# Substitutions in a minibinder against a DUF218 protein

The target is a DUF218 domain-containing protein from Sphingobacterium.

Target sequence: MVLGAPNDEYGHLSAIALDRLYRAYDLSMSNSEARILCTGGQGDHFNITDKPHHYYAKNFLNLKGVAPERFLPGTESRNTIEDFSLSKQTIEEYNPDLLIIITSEFHIKRVQMISEAIIPDINKFFVSVASSLTDAELKPLVEHERNALYFLKEHGINY

Starting binder: GLTKEELEKMLKLVESLNQTLADPYPGPLTVYVELKDADGKKITIIYEIKNGKVKMVEYKETN

The two are predicted to dock like this:
Amino acid sequence: MVLGAPNDEYGHLSAIALDRLYRAYDLSMSNSEARILCTGGQGDHFNITDKPHHYYAKNFLNLKGVAPERFLPGTESRNTIEDFSLSKQTIEEYNPDLLIIITSEFHIKRVQMISEAIIPDINKFFVSVASSLTDAELKPLVEHERNALYFLKEHGINY
Amino acid sequence: GLTKEELEKMLKLVESLNQTLADPYPGPLTVYVELKDADGKKITIIYEIKNGKVKMVEYKETN
Repeated sequence: MVLGAPNDEYGHLSAIALDRLYRAYDLSMSNSEARILCTGGQGDHFNITDKPHHYYAKNFLNLKGVAPERFLPGTESRNTIEDFSLSKQTIEEYNPDLLIIITSEFHIKRVQMISEAIIPDINKFFVSVASSLTDAELKPLVEHERNALYFLKEHGINY
Repeated sequence: GLTKEELEKMLKLVESLNQTLADPYPGPLTVYVELKDADGKKITIIYEIKNGKVKMVEYKETN
């Protein structure tokens, strides 16, 4: 499972998305029997195109040599809660022995909290990807994560 | 807790994450493991991958 990130108005993957997808590629090539779930639909702040983010993510991996048969149906999520709530049925029906969740270091704690609330009975590996962003670009993302974690701890996770 | 065989399997899987870097910006990799043992205890493990080496930096059992 590789979590979606922004793409531009032309469908070009952001550095955040590419950092995650390069790691997903390495894992997919090292584990030929693994199935791949890409998340991300459309949203005003991450994907304003007429295709879901998971389409661009799958296309990137396919162009690098990942066969189309390796993909589970992509998740058209608008946020991190939906990454898991909309994927829950697919994950549970596939019934994996292990779910590998790939996301950025700055996002991993919120992903751990949300996934434990939504899919607590699935064994999970969280692969934390270092960001290629500068410290200046990372600062607002880190602040966003801190605020979002505080909100979730205070209000719980409803889906 | 996990058996020796289960820990060896986890280490091999974590090592497979380090085998081929197609990443143009390779950084240190941290892997967080959350699972339940045969008794239903929650196991949390943190692996750090740095300079091609995997190190277990945390192992916790809760319940």

All structures and binding outcomes here are computed rather than measured.

## S16H

Q: Binder Ser16, in the first helix, grazes target Ser30 and Asn31. What does S16H do?

A: Computed binding goes down, and the starting design remains the current lead. The binder cannot be placed reliably, so crowding by the larger ring is only a guess.

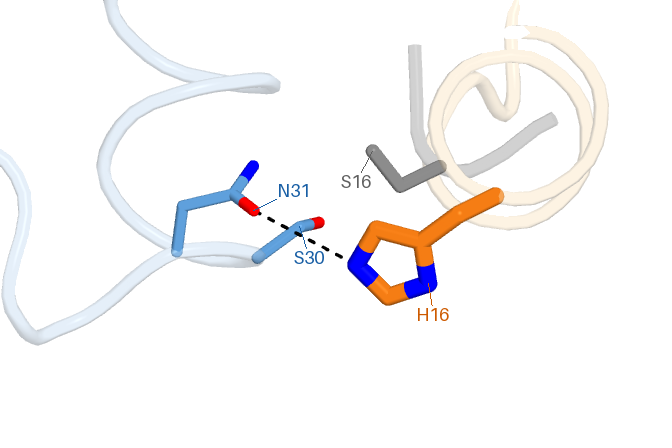
S16H beside target Ser30 and Asn31, with the old side chain gray, the new one orange and target residues blue. Each close-up shows one of several predicted models, with close polar atoms joined by dashes; a bond that most other predictions lack is treated as absent in the text.

## K50V

Q: Binder Lys50, in the second strand, makes no lasting contact with the target. Does K50V matter?

A: Predicted affinity is higher, and this design becomes the current lead. Val50 has no lasting contact either. Elsewhere, binder Tyr25 gains contacts with target Ala130 and Ser131, while binder Glu34 loses its hydrogen bond to target Gln112. Valine suits strands, so it may help indirectly by steadying the binder's sheet.

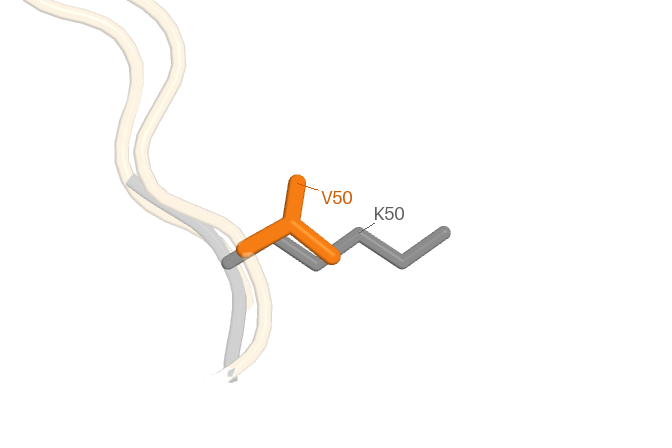
K50V, with no target residue near enough to draw.

## K36Y

Q: Binder Lys36, in the first strand, forms a salt bridge with target Asp121 and a backbone hydrogen bond to target Asn123. How does K36Y fare?

A: It is inferior by the score. Tyrosine trades both interactions for a hydrogen bond to target Glu116, probably a poor exchange, and the binder's helix loses contacts too.

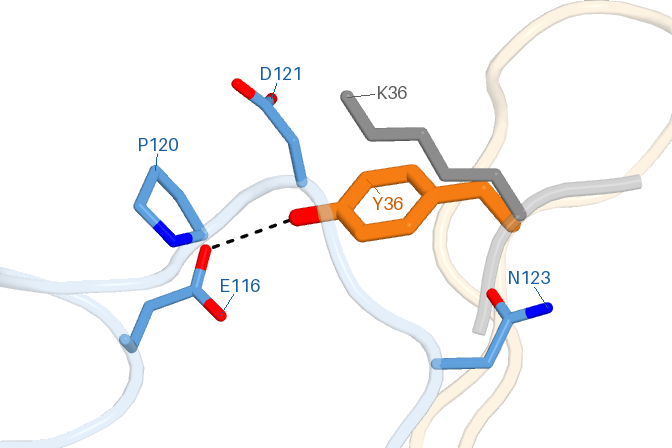
K36Y with target Glu116, Pro120, Asp121 and Asn123.

## Q19E

Q: The binder's helical Gln19 rests against target Ser30 and makes a backbone hydrogen bond to target Arg23. What follows from Q19E?

A: Computed binding goes down sharply. Glu19 holds no stable contact, and binder Leu21 loses its backbone hydrogen bond to target Asp26. That aspartate may repel the added negative charge.

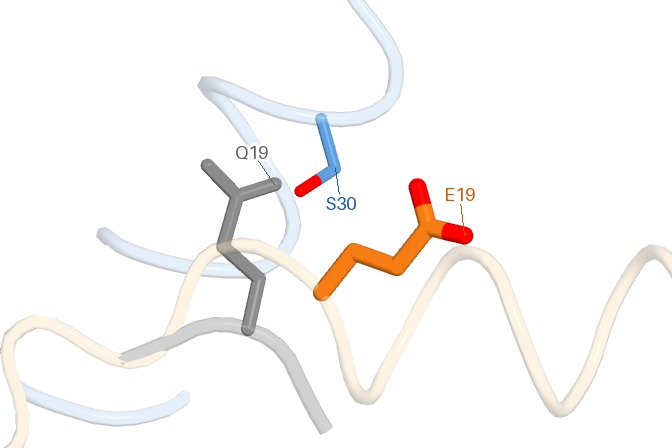
Q19E beside target Ser30.

## L35N

Q: Leu35, in the binder's first strand, lies against target Asn123. What happens with the polar substitution L35N?

A: Predicted affinity is far lower. With no dependable model of the complex, contacts cannot say why, though leucine's nonpolar bulk may be needed to seat the strand.

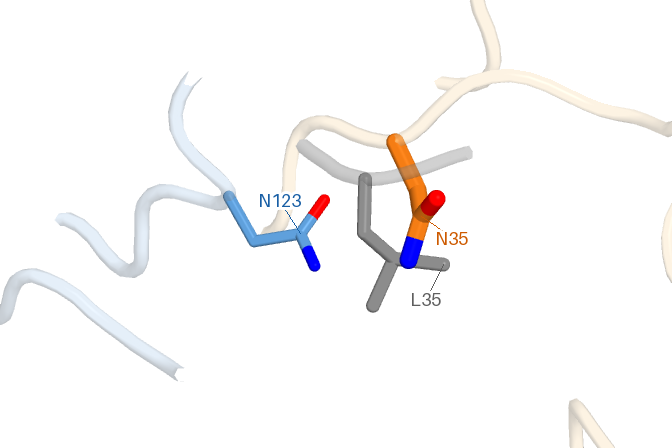
L35N beside target Asn123.

## P26D

Q: Pro26, in a binder loop, just reaches target Arg23. How does an acidic residue, P26D, do here?

A: This design is far inferior by the score. The aspartate finds no stable partner, and binder Leu21 and Ala22 lose backbone hydrogen bonds to the target's Asp26. Proline's rigidity may have kept the end of the helix in position.

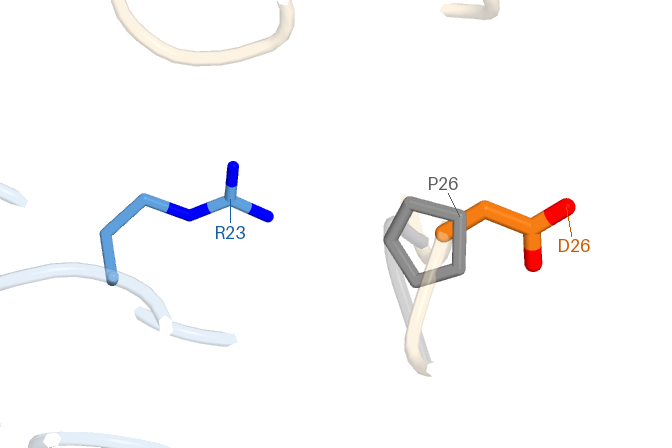
P26D beside target Arg23.

## Y32Q

Q: Binder Tyr32, in the first strand, contacts target Ile108, Gln112, Phe126 and Ser128, and pairs its backbone with that of Phe126. What does Y32Q do?

A: Computed binding drops steeply, and no reliable bound arrangement emerges. Glutamine probably cannot cover this partly hydrophobic patch as a flat ring does.

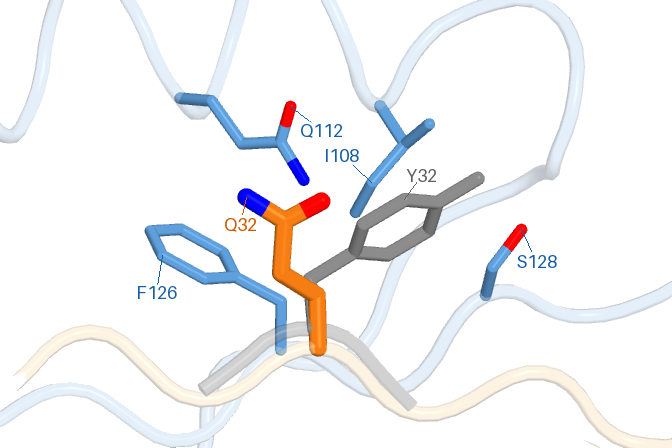
Y32Q among target Ile108, Gln112, Phe126 and Ser128.

## S16M

Q: Binder Ser16 sits at the fringe of target Ser30 and Asn31. What about a flexible, nonpolar replacement, S16M?

A: Predicted affinity is lower. Methionine only brushes target Asn31. Binder Thr20 and Leu21 gain packing, but the helix loses backbone hydrogen bonds to target Arg23 and Asp26. Taken with histidine, this suggests that extra bulk here disturbs the fit.

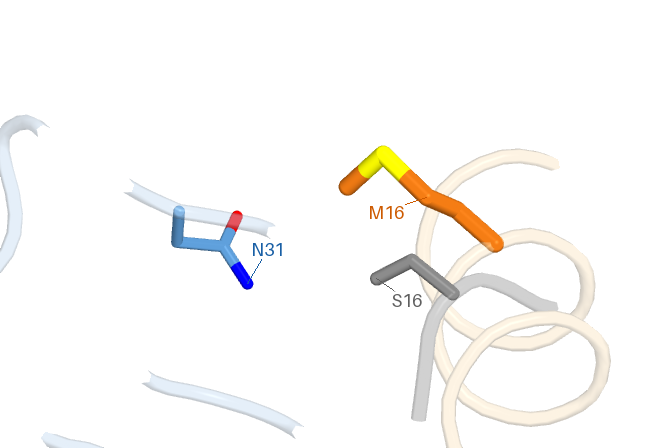
S16M beside target Asn31.

## T20V

Q: Thr20, in the binder's helix, lightly touches target Arg23 and Asp26. What happens when T20V swaps its hydroxyl for a methyl?

A: Computed binding goes down. Valine presses against target Asp26, while binder Gln19, Leu21 and Ala22 lose backbone hydrogen bonds to the target. A wholly nonpolar group may suit this charged surface poorly.

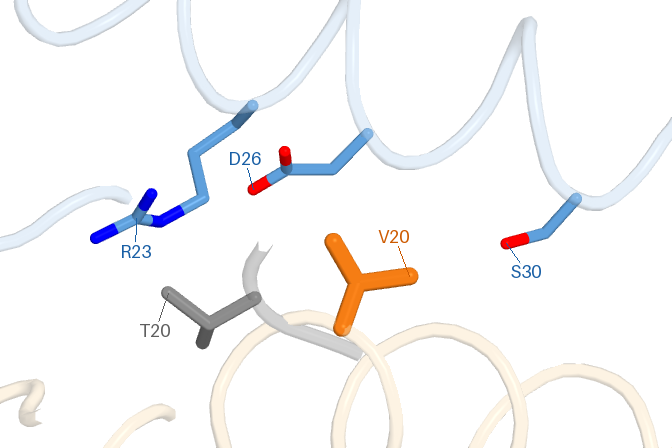
T20V with target Arg23, Asp26 and Ser30.

## S16H alongside K50V

Q: The current lead carries K50V, and its Ser16 still skims target Ser30 and Asn31. How does S16H fare in this setting?

A: It is far inferior by the score. Again the binder has no trustworthy placement, consistent with a preference for a small residue here.

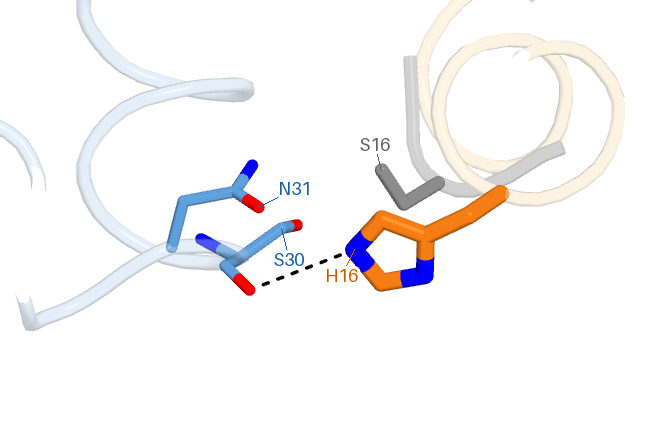
S16H near target Ser30 and Asn31.

## N18P

Q: Binder Asn18, within the helix, makes marginal contact with target Arg23. What does N18P bring?

A: Predicted affinity is much higher, and the current lead now carries K50V and N18P. The binder shifts on the target, with Pro18 against target Phe125. Binder Met10 moves from that ring to target Asp97 and Leu98, and binder Val14 also reaches Leu98. Binder Leu13 and Leu17 leave target Phe125 and Leu27, respectively. Proline often bends a helix, and here it may allow a better fit over the hydrophobic surface.

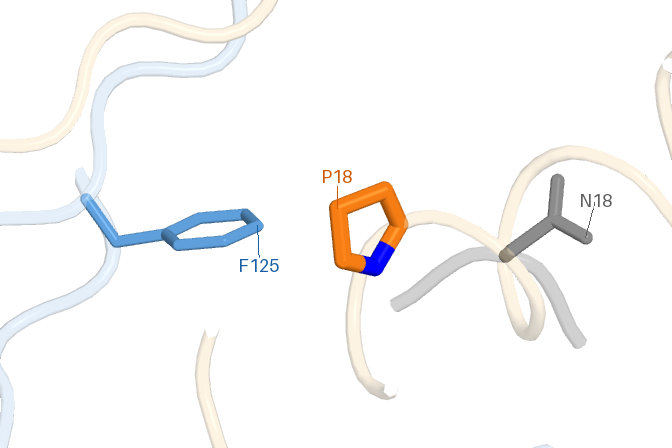
N18P beside target Phe125, with the old binder laid onto the new pose.

## P24S

Q: Binder Pro24, at the end of the helix, now rests on target Asp26. What is the effect of P24S?

A: Computed binding goes up, so P24S joins the current lead. Serine keeps the same contact, and binder Thr20 loses a backbone hydrogen bond to target Ser30. The contacts do not explain the gain, though a small polar residue may be a better neighbor for aspartate.

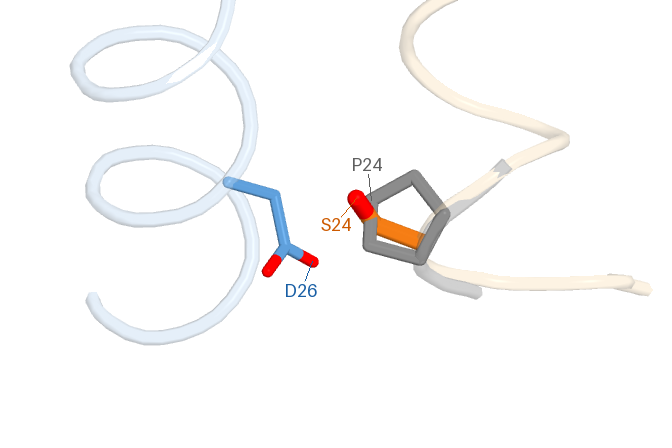
P24S beside target Asp26.

## P28R

Q: Pro28, in the binder's loop, grazes target Ala130. What does a long, positive side chain, P28R, do?

A: Predicted affinity is about the same, and the current lead stands. Arginine forms a salt bridge with target Glu105, plus packing and a backbone hydrogen bond with target Ala130. The cost of ordering a more flexible loop may cancel these gains.

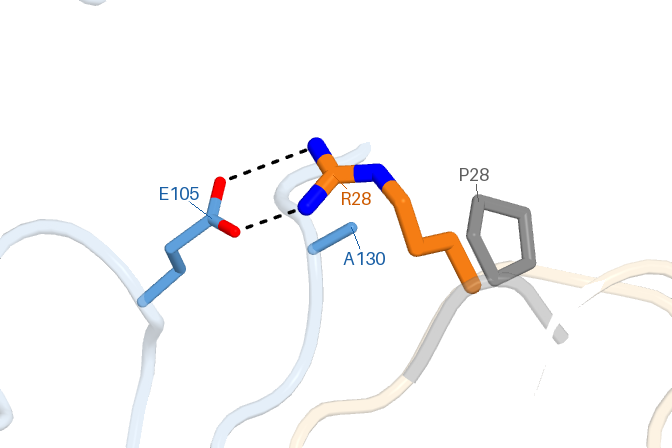
P28R with target Glu105 and Ala130.

## E34L

Q: Binder Glu34, in the first strand, pairs its backbone with target Lys124, touches target Phe126 and lies near the like charge of target Glu116. How does E34L fare?

A: It is roughly level by the score and is not kept. Leucine retains the backbone pairing and leans on target Glu116, but binder Lys42 loses its salt bridge to that glutamate. This loss may offset any relief from repulsion.

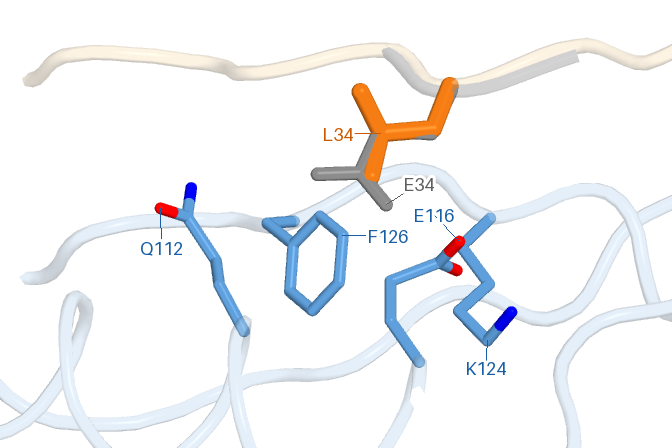
E34L with target Gln112, Glu116, Lys124 and Phe126.

## V33N

Q: Val33, in the binder's first strand, sits against target Phe125. What happens with V33N?

A: Computed binding goes far down. Asparagine still touches the ring, while binder Leu29 loses contact with target Arg23. Burying a polar amide there is probably costly, and asparagine also favors strands less than valine does.

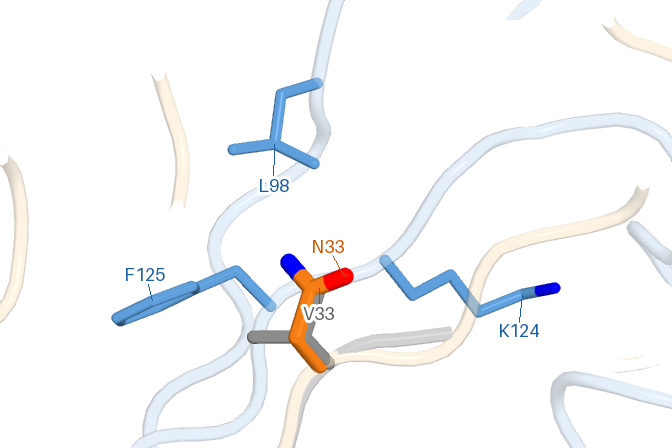
V33N with target Leu98, Lys124 and Phe125.

## Y32F

Q: In the current lead, Tyr32 lies against target Ile108, Phe126 and Ser128. Does removing its hydroxyl with Y32F matter?

A: Predicted affinity hardly changes, and tyrosine stays. Phenylalanine keeps the same packing and the backbone bond to target Phe126. Set beside Y32Q, this suggests that the ring does the work.

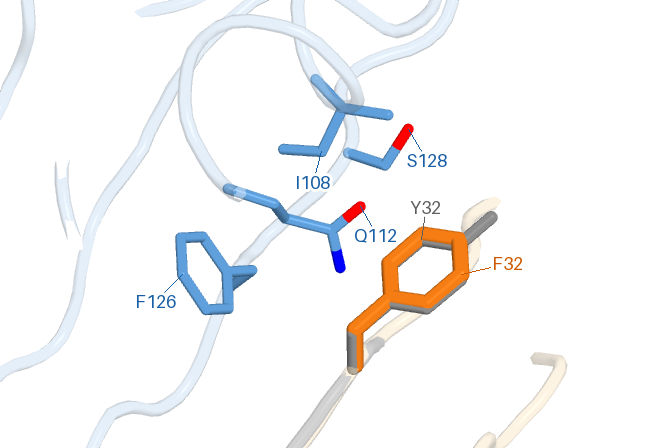
Y32F among target Ile108, Gln112, Phe126 and Ser128.

## Y25H

Q: Tyr25, in the binder's loop, leans on target Arg23. What comes of Y25H?

A: The design is inferior by the score. Histidine keeps that contact and adds a hydrogen bond to target Asp26, so the contacts offer no clear cause. Perhaps the smaller ring covers the arginine less well.

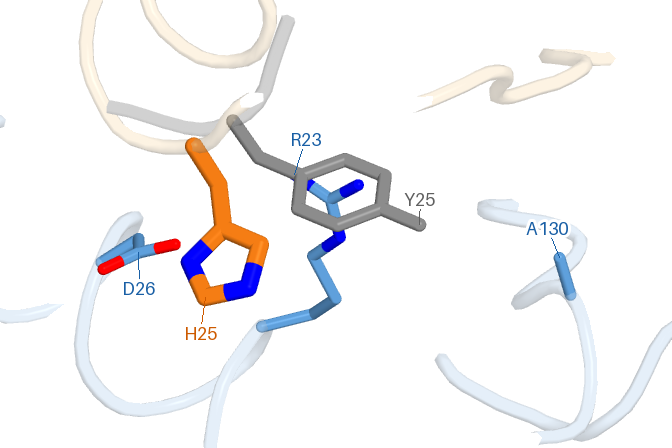
Y25H with target Arg23, Asp26 and Ala130.

## E34K

Q: Binder Glu34 still contacts target Lys124 and Phe126, close to target Glu116. What does reversing its charge with E34K do?

A: Computed binding holds about steady, and the current lead is unchanged. Lysine keeps the backbone pairing and lies along target Gln112, Glu116 and Phe126 without forming a salt bridge. Binder Lys42 loses its bridge to Glu116, and binder Lys36 its hydrogen bond to target Pro120, so gains and losses may balance.

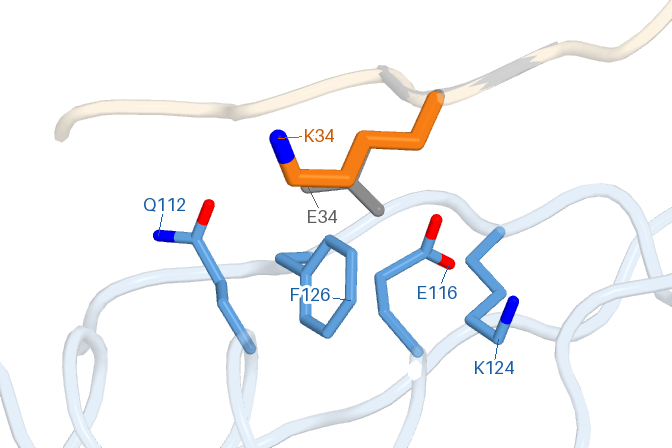
E34K with target Gln112, Glu116, Lys124 and Phe126.

## L17F

Q: Leu17, in the binder's helix, meets target Phe125. How does the larger, aromatic L17F fare?

A: Predicted affinity is lower. Phenylalanine additionally reaches target Leu27, Asn31 and Ile100, but binder Val14 comes away from target Leu98 and Phe125. The ring may prop the neighboring helical turn off the surface.

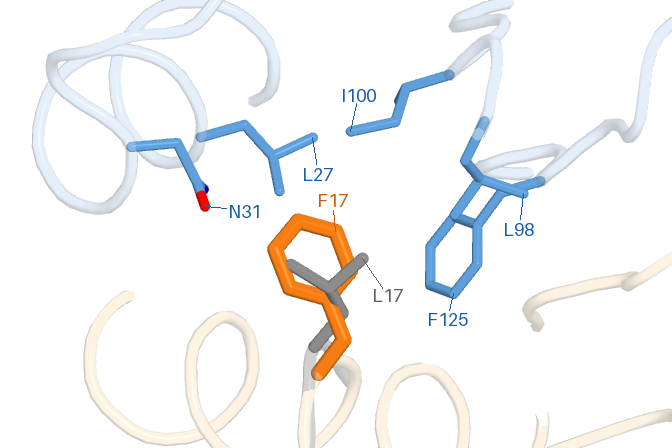
L17F among target Leu27, Asn31, Leu98, Ile100 and Phe125.

## K50V, N18P and P24S together

The best design carries these three substitutions. It is far superior to the start by the score, and its interface is predicted with confidence.

Final binder: GLTKEELEKMLKLVESLPQTLADSYPGPLTVYVELKDADGKKITIIYEIVNGKVKMVEYKETN

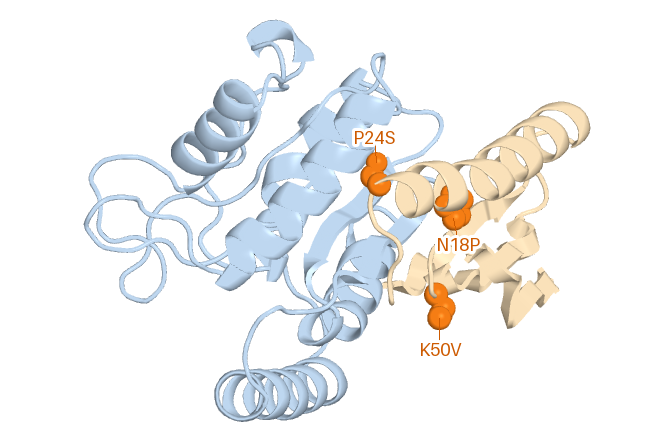
The final complex, with the target pale blue, the binder pale orange and the side chains of N18P, P24S and K50V as orange spheres.

## What this target wants from a binder

The predictions favor a binder strand that pairs with the target's own, through backbone bonds from binder Thr30, Tyr32 and Glu34 to target Ser128, Phe126 and Lys124. Along that strand they favor an aromatic ring at 32, nonpolar side chains at 33 and 35, and lysine over tyrosine at 36. Position 34 accepts glutamate, leucine or lysine.

Target Phe125 is the hydrophobic center, covered by binder Val14, Leu17, Pro18, Val31 and Val33. In the binder's helix and the following loop, the predictions favor leucine at 17, proline at 18, serine at 24 and tyrosine at 25. Away from the interface, they favor valine at 50.

They disfavor polar amides at binder positions 32, 33 and 35, and extra bulk at 17. Larger residues at 16, acidic ones at 19 and 26, and valine at 20 also lower predicted affinity, though these are tested only before the binder shifts. Added contacts alone, as with P28R, Y25H and L17F, do not ensure higher computed binding.